Antibody Fv design against a DUF3846 domain-containing protein

This site on the DUF3846 domain-containing protein posed a mixed chemical problem. Its loops were rich in aspartate, glutamate and glycine, while its strands presented aliphatic side chains, a tryptophan and an arginine. A binder had to cover the nonpolar surface while compensating any charged groups it took out of water.

Target sequence: MALHIRTNLQTTIVNQTTNPDYFYAEDAEDGDIGMTLPAMQKLVGGFIETVRLAKPVVVEKVSYAWLVINEEGKLSGLAFNAIATKLAKLDNSIGISDVIVGDALLLEHGEIN

Starting Fv: VH: DVQLQESGPGLVKPSQSLSLTCSVTGYSIKKGGDWNWIRQFPGNKLEWMGYITFLGNTDYNPSLKNRVSITRDTSKNQFFLKLNSVTAEDTARYYCTREGKYSSYWGQGTLVTVSA VL: DIVMTQSQKFMSTSVGDRVSITCKASQNVNNVLAWYQQKPGQSPKLLIYSATNRQTGVPDRFTGSGSGTDFTLTINNMKSEDLADYFCQQSFALPYTFGAGTKLELK

Co-folded model of the target and the binder:
Amino acid sequence: MALHIRTNLQTTIVNQTTNPDYFYAEDAEDGDIGMTLPAMQKLVGGFIETVRLAKPVVVEKVSYAWLVINEEGKLSGLAFNAIATKLAKLDNSIGISDVIVGDALLLEHGEIN
Amino acid sequence: DVQLQESGPGLVKPSQSLSLTCSVTGYSIKKGGDWNWIRQFPGNKLEWMGYITFLGNTDYNPSLKNRVSITRDTSKNQFFLKLNSVTAEDTARYYCTREGKYSSYWGQGTLVTVSA
Amino acid sequence: DIVMTQSQKFMSTSVGDRVSITCKASQNVNNVLAWYQQKPGQSPKLLIYSATNRQTGVPDRFTGSGSGTDFTLTINNMKSEDLADYFCQQSFALPYTFGAGTKLELK
């Protein structure tokens, strides 16, 4: 399960039920698991960077361990993401004067493929 | 089928460095996942040591942070453990693993003994 | 660090028994808890993920329950091949931590 965090502060649940093409099958034998790289890139709008949250975010009893962001968002001039910036600062994943731009994802532990 | 195999010296002298290789077949370590080292002490206690992600990021157990490093060679589909300044307390069976929400892949483990 | 406590180091049992192995987390780990089985000379094998879900190929006599801090692995109709060490592991927060294990033995 993932949360898509938009720069307009909308947050959308993304899962195998709502978006079956964004995830590998739960019983995949080749070791592919969780959200596909193409899906992460599509939702973020480019190449990705991943951050493991030392203290995961729990929303409606789902634990999200990974923050996924646009690797080149500042170079591409993407809009400020207030929610993602707050999460990264609370985890000390970015400096106090730094920001996250562009859409972001939260992913469960073991769902970053 | 994803398979992991540990290799390296089984005997290491105190104060030296322990170096292990994990060889991965059936899956590219740069395609996805987080690639872990876990050790099991005499008496069966398990300790997570750290991982390297498919993007090359690392996180380590704080208890080992100053002694441990995990690296990879994606062209050989291998990742590596280095543990510096070993003592007898580092004697353990060392496993490499790939952890997923729905599955867990473990090597067979390799015994490393630290003895003078 | 989140400490995972398995209060019983050894449990004596008989074939056909119902066995319950407990694991307590020092902090809330939500449902991000796994159970592993380890037989002598083998690596650990995943039995239960996300506290309650059986891994593919695990017999339905294995049941995981609990959330938050209190977790139980239950084996219904225990079989001789179930004699092993059992470990809980949290992967909610770094560092990942394991319980000390519970060894299941015949009476």

All structures and effects on binding described here were predicted by computation, not measured in a laboratory. Binder residues carry H: or L: for the heavy or light chain, target residues have no prefix, and numbering is sequential along each chain. The baseline was the best design at each point, initially the starting Fv.

With H:L55A, the binder was predicted to bind the target about as before. In CDR-H2, H:Leu55 had rested against Thr50, whereas alanine only grazed Ile48, Glu49 and Thr50. New hydrogen bonds from H:Thr53 to Thr50 and from H:Gly33 to Ile112 may have offset the lost packing and several lost H:Tyr27 contacts. Leucine was retained.

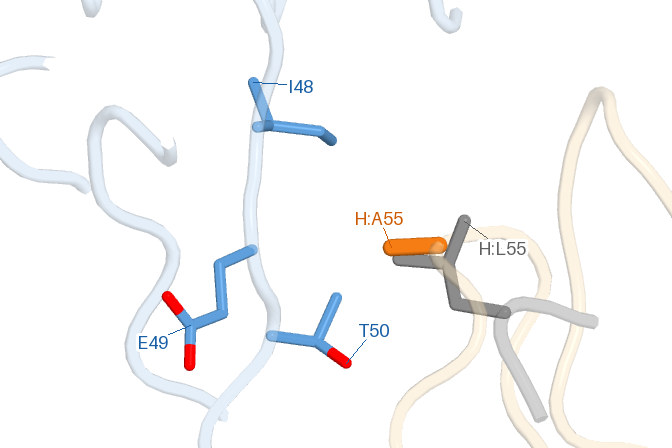
H:L55A beside Ile48, Glu49 and Thr50, with the old side chain gray, the new one orange and target residues blue. In every panel, a dashed line is a polar contact in that particular model; only those that persist from model to model count as bonds in the text.

The variant carrying H:D34V and L:L94D was a far worse predicted binder than the baseline. H:Asp34 in CDR-H1 had brushed Trp66, and L:Leu94 in CDR-L3 had lain against Arg52. Valine near tryptophan and aspartate near arginine looked chemically reasonable, but the variant could not be placed reliably on the target, leaving the cause unresolved.

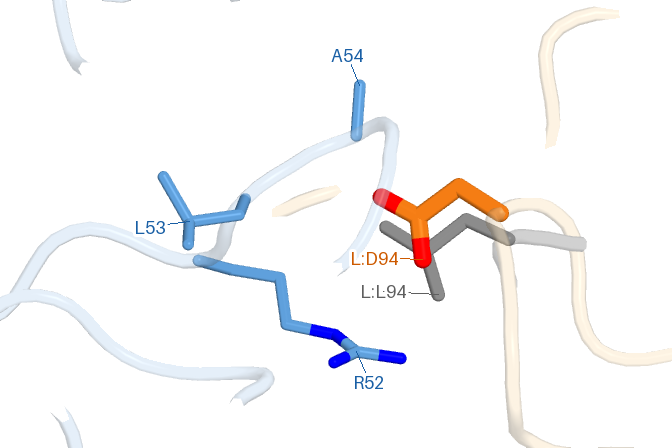
L:L94D near Arg52, Leu53 and Ala54.

Together, H:R98Q, H:Y102G and L:V32I made the modelled binding far worse. In CDR-H3, H:Arg98 had hydrogen-bonded to Asn113 and the Gly31 backbone, while H:Tyr102 had touched Glu26 and bonded to Glu111. L:Val32 in CDR-L1 had met His109. No dependable pose emerged. Removing a positive charge beside acidic loops and adding a flexible glycine were both plausible costs.

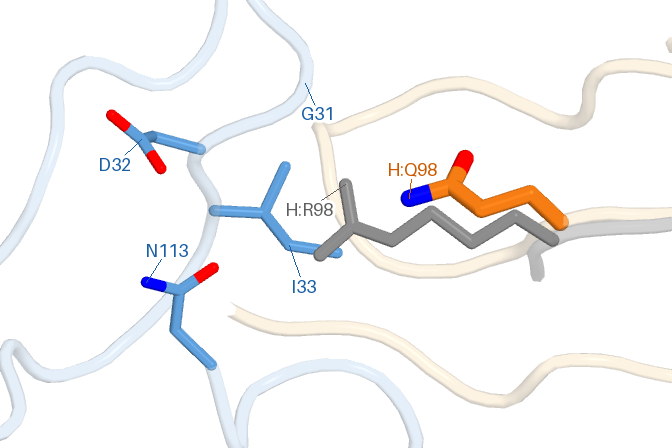
H:R98Q, laid onto the earlier design's pose, near Gly31, Asp32, Ile33 and Asn113.

With H:Y102R, L:F92Y and L:A93I introduced, predicted affinity fell. Besides replacing the CDR-H3 tyrosine, this design altered CDR-L3, where L:Phe92 had covered Pro56, Val58 and Ser63, and L:Ala93 had skimmed Arg52, Ala54 and Pro56. The added hydroxyl or branched bulk may have fitted poorly, but the structure was too uncertain to tell.

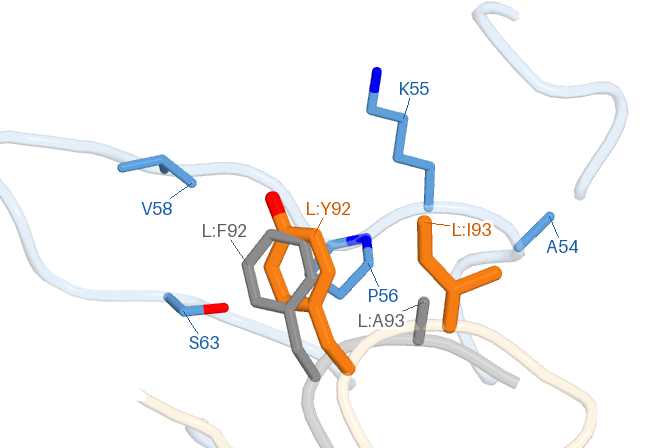
L:F92Y and L:A93I beside Ala54, Lys55, Pro56, Val58 and Ser63.

For H:F54L alone, the computed verdict was weaker binding. H:Phe54 in CDR-H2 had packed against Ile112, and the leucine variant had no trustworthy placement. Hydrophobic character alone apparently could not stand in for the ring.

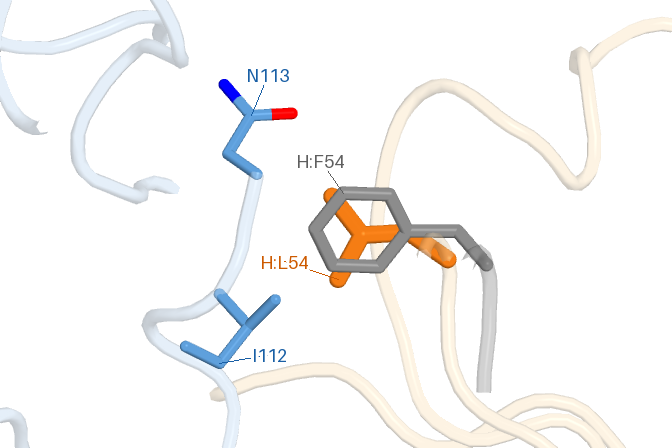
H:F54L near Ile112 and Asn113.

With H:T53M, the binder was expected to bind far less avidly. H:Thr53 in CDR-H2 had sat against Trp66. Methionine's contacts could not be established, but its longer side chain may not have fitted a space suited to compact threonine. The starting Fv remained the baseline.

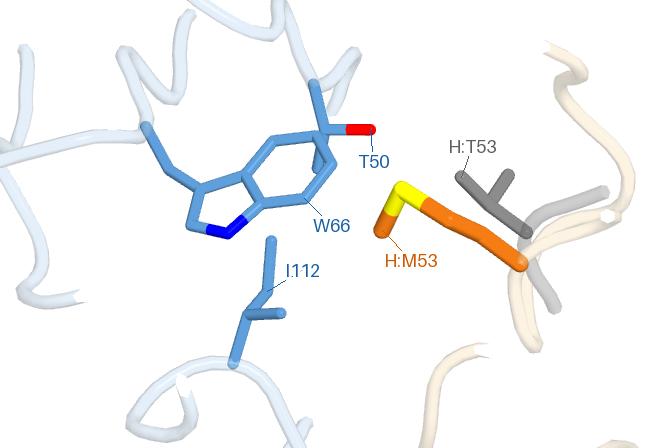
H:T53M among Thr50, Trp66 and Ile112.

The variant combining H:D34E, H:F54N and H:Y102R was a better predicted binder and became the baseline. The pose shifted. H:Arg102 exchanged the tyrosine's Glu26 and Glu111 contacts for a hydrogen bond to the Gly31 backbone and another from its own backbone to Asp32. H:Asn54 met Asn113 instead of Ile112, H:Glu34 lightly touched Trp66 and His109, and H:Tyr27 moved to Glu26. Arginine plausibly suited the acidic loop, yet it had also appeared in a losing design, so any benefit may have depended on the accompanying mutations.

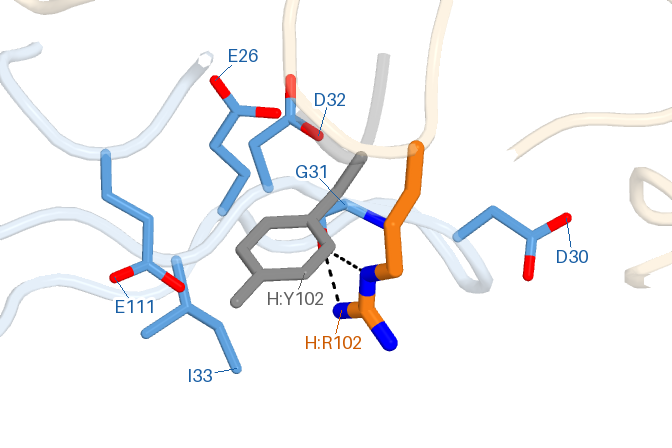
H:Y102R with Glu26, Asp30, Gly31, Asp32, Ile33 and Glu111.

Adding H:T58I and L:Q55R made the modelled binding better, and both were carried forward. Neither threonine nor isoleucine at H:58 in CDR-H2 made a lasting target contact. In CDR-L2, L:Arg55 lay against Asp30 just as glutamine had. The contacts did not explain the gain, although attraction between arginine and aspartate could have contributed.

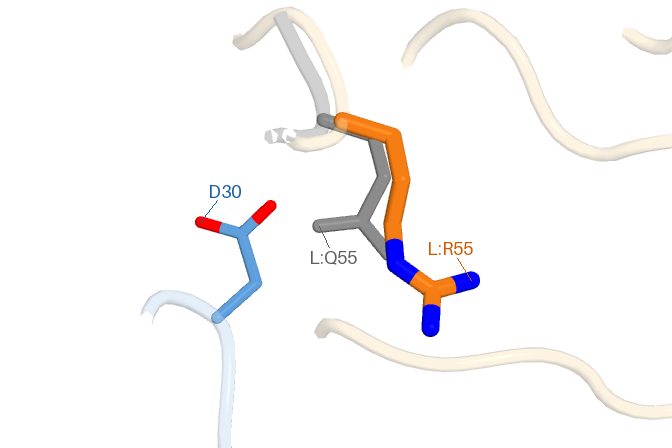
L:Q55R beside Asp30.

With H:L55F, H:R98H and H:K101H introduced, computed affinity dropped. H:Phe55 extended leucine's Ile112 contact across a patch including Leu37, Met40 and Ile48. In CDR-H3, however, the histidines gave up the salt bridges from H:Arg98 to Glu26 and Asp32, and from H:Lys101 to Glu108 and Glu111. Histidine is mostly uncharged at neutral pH, so lost charge pairing probably outweighed the extra packing.

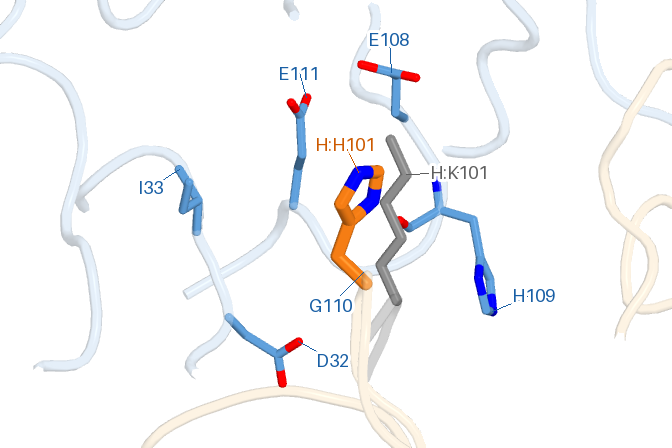
H:K101H near Asp32, Ile33 and the stretch from Glu108 to Glu111.

For H:G100N, H:S104D and L:A93E, the predicted verdict was improved binding, making this design the baseline. Where glycine had scarcely reached Asp32, H:Asn100 in CDR-H3 hydrogen-bonded to the Gly31 backbone and packed against Ile33. Position H:104 remained without a steady contact, and L:Glu93 added a glancing approach to the oppositely charged Lys55. H:Tyr27 and H:Lys31 engaged Asp32 as several Glu26 contacts disappeared. No mutation could be credited individually.

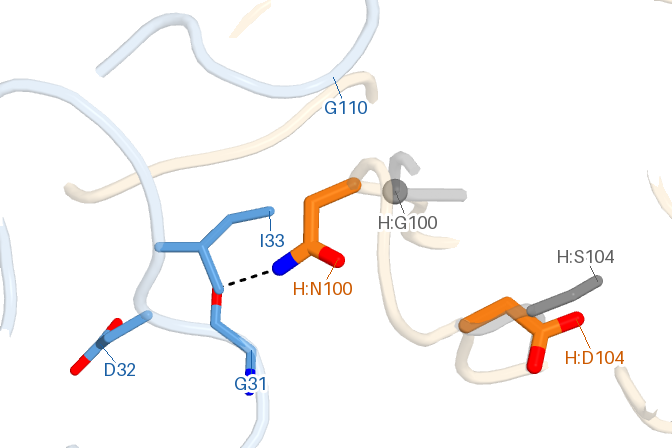
H:G100N and H:S104D with Gly31, Asp32, Ile33 and Gly110.

With H:N54L, the binder was expected to hold the target much as before. Leucine lost asparagine's contact with Asn113, while neighboring H:Leu55 moved from Ile112 and Asn113 to Ile48, and H:Arg98 gained a bond to the Asp30 backbone. These exchanges may have roughly cancelled, and asparagine stayed.

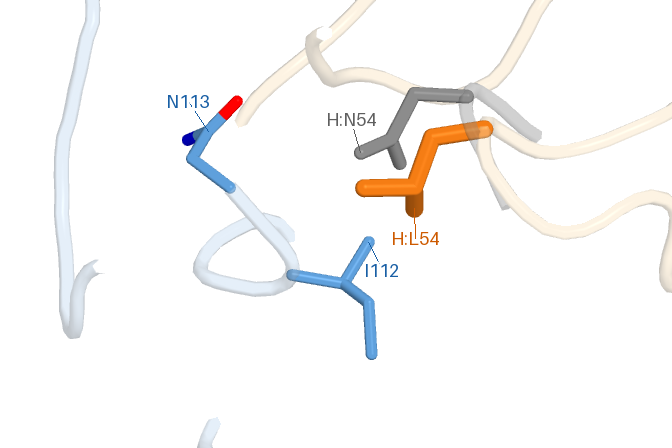
H:N54L near Ile112 and Asn113.

The H:N100W variant was a far worse predicted binder than the baseline. Tryptophan touched Glu26, Asp32, Gly110 and Glu111 and bonded to the Gly110 backbone. However, asparagine's Gly31 and Ile33 contacts vanished, as did the bonds from H:Tyr27 and H:Lys31 to Asp32. The large ring probably shielded acidic groups from water and from better partners.

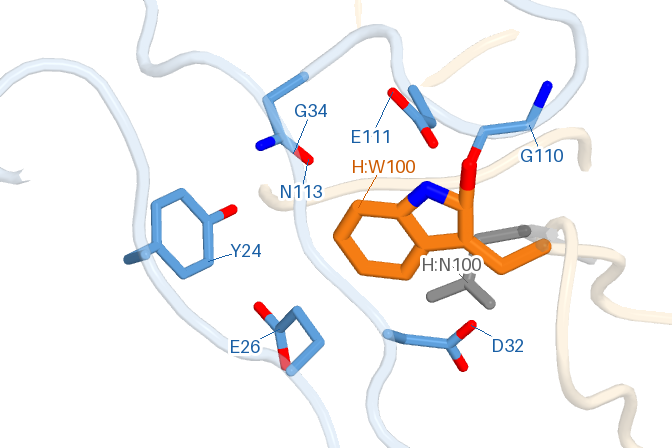
H:N100W among target residues including Glu26, Asp32, Gly110 and Glu111.

Combining H:Y105S, L:N30Y and L:S91N made the modelled binding worse. Serine at the end of CDR-H3 lost the tyrosine's packing and hydrogen bond with Asp30. L:Tyr30 in CDR-L1 firmed up a marginal Val58 contact, and L:Asn91 in CDR-L3 engaged His109 as serine had. Bonds to Gly31 and Asp32 also disappeared, suggesting that a looser hold on the acidic loop was responsible.

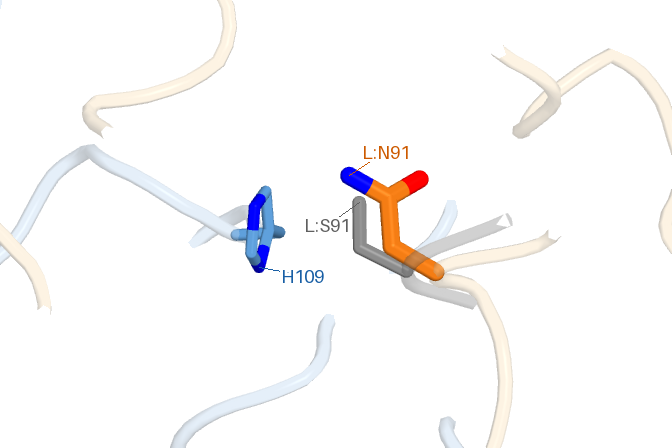
L:S91N beside His109.

With L:T56K introduced, predicted affinity rose, and the mutation was kept. Neither residue at this CDR-L2 position touched the target consistently. Elsewhere, hydrogen bonds formed from H:Gly33 to Ile112 and from H:Arg98 to the Asp30 backbone, while others to His109 and Asp30 were lost. Longer-range attraction to the acidic target was a possible explanation.

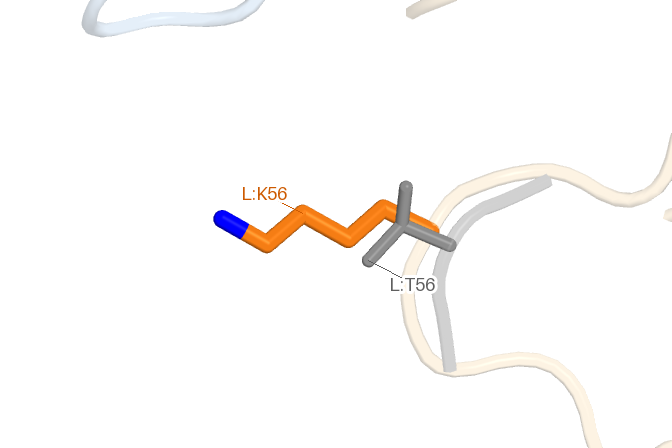
L:T56K, with no target residue close enough to be drawn.

For H:Y27V, L:N30Y and L:F92Y, the computed verdict was poorer binding. Valine in CDR-H1 lost H:Tyr27's packing against Asp30 and Asp32 and its hydrogen bond to Asp32. L:Tyr30 gained packing against Val58, while L:Tyr92 left that residue and bonded to Arg52 through its backbone. Losing H:Tyr27 was a plausible cause, although both light-chain mutations had also appeared in earlier losing designs.

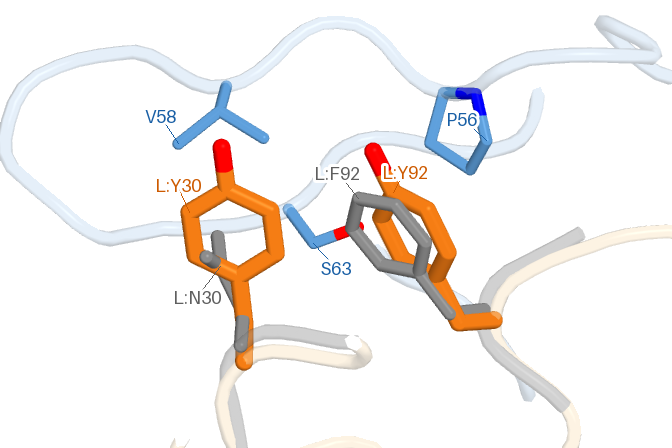
L:F92Y and L:N30Y near Pro56, Val58 and Ser63.

The best design overall carried H:D34E, H:F54N, H:T58I, H:G100N, H:Y102R, H:S104D, L:Q55R, L:T56K and L:A93E. It was predicted to bind far better than the starting Fv, with a confidently modelled interface.

Final Fv: VH: DVQLQESGPGLVKPSQSLSLTCSVTGYSIKKGGEWNWIRQFPGNKLEWMGYITNLGNIDYNPSLKNRVSITRDTSKNQFFLKLNSVTAEDTARYYCTRENKRSDYWGQGTLVTVSA VL: DIVMTQSQKFMSTSVGDRVSITCKASQNVNNVLAWYQQKPGQSPKLLIYSATNRRKGVPDRFTGSGSGTDFTLTINNMKSEDLADYFCQQSFELPYTFGAGTKLELK

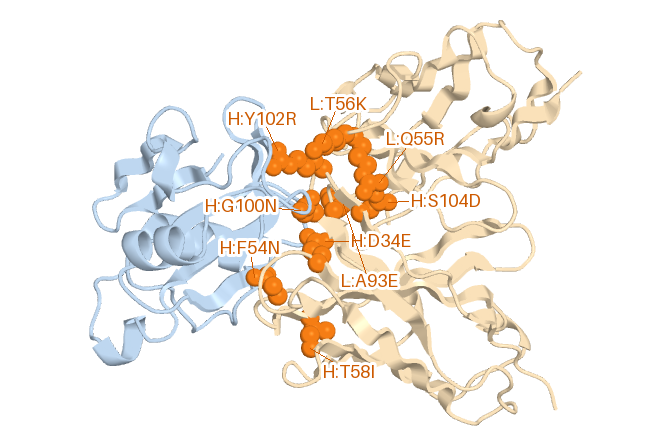
The whole final complex, with the target pale blue, the binder pale orange and side chains that differ from the start as orange spheres.

The predictions favored a CDR-H3 that met the acidic loops with positive charges and hydrogen bonds. H:Arg98 paired with Asp32, H:Lys101 paired with Glu108 and Glu111, and H:Asn100 and H:Arg102 bonded to the backbone around Gly31. H:Tyr27 and H:Lys31 reinforced the hold on Asp32, and lysine at L:56 helped without steady contact. Elsewhere, the preferred arrangement placed compact H:Thr53 against Trp66, L:Phe92 over Pro56 and Val58, L:Leu94 along Arg52, and a small polar residue at L:91 beside His109. Position H:55 tolerated alanine in the starting Fv, whereas the effect of leucine at H:54 depended on the baseline.

The predictions disfavored methionine at H:53 and tryptophan at H:100, suggesting that bulk was best avoided at both. They also went against combinations that removed the positive charges of CDR-H3 or the tyrosines at H:27 and H:105. Extra aromatic packing did not rescue designs that gave up polar contacts with the acidic loops.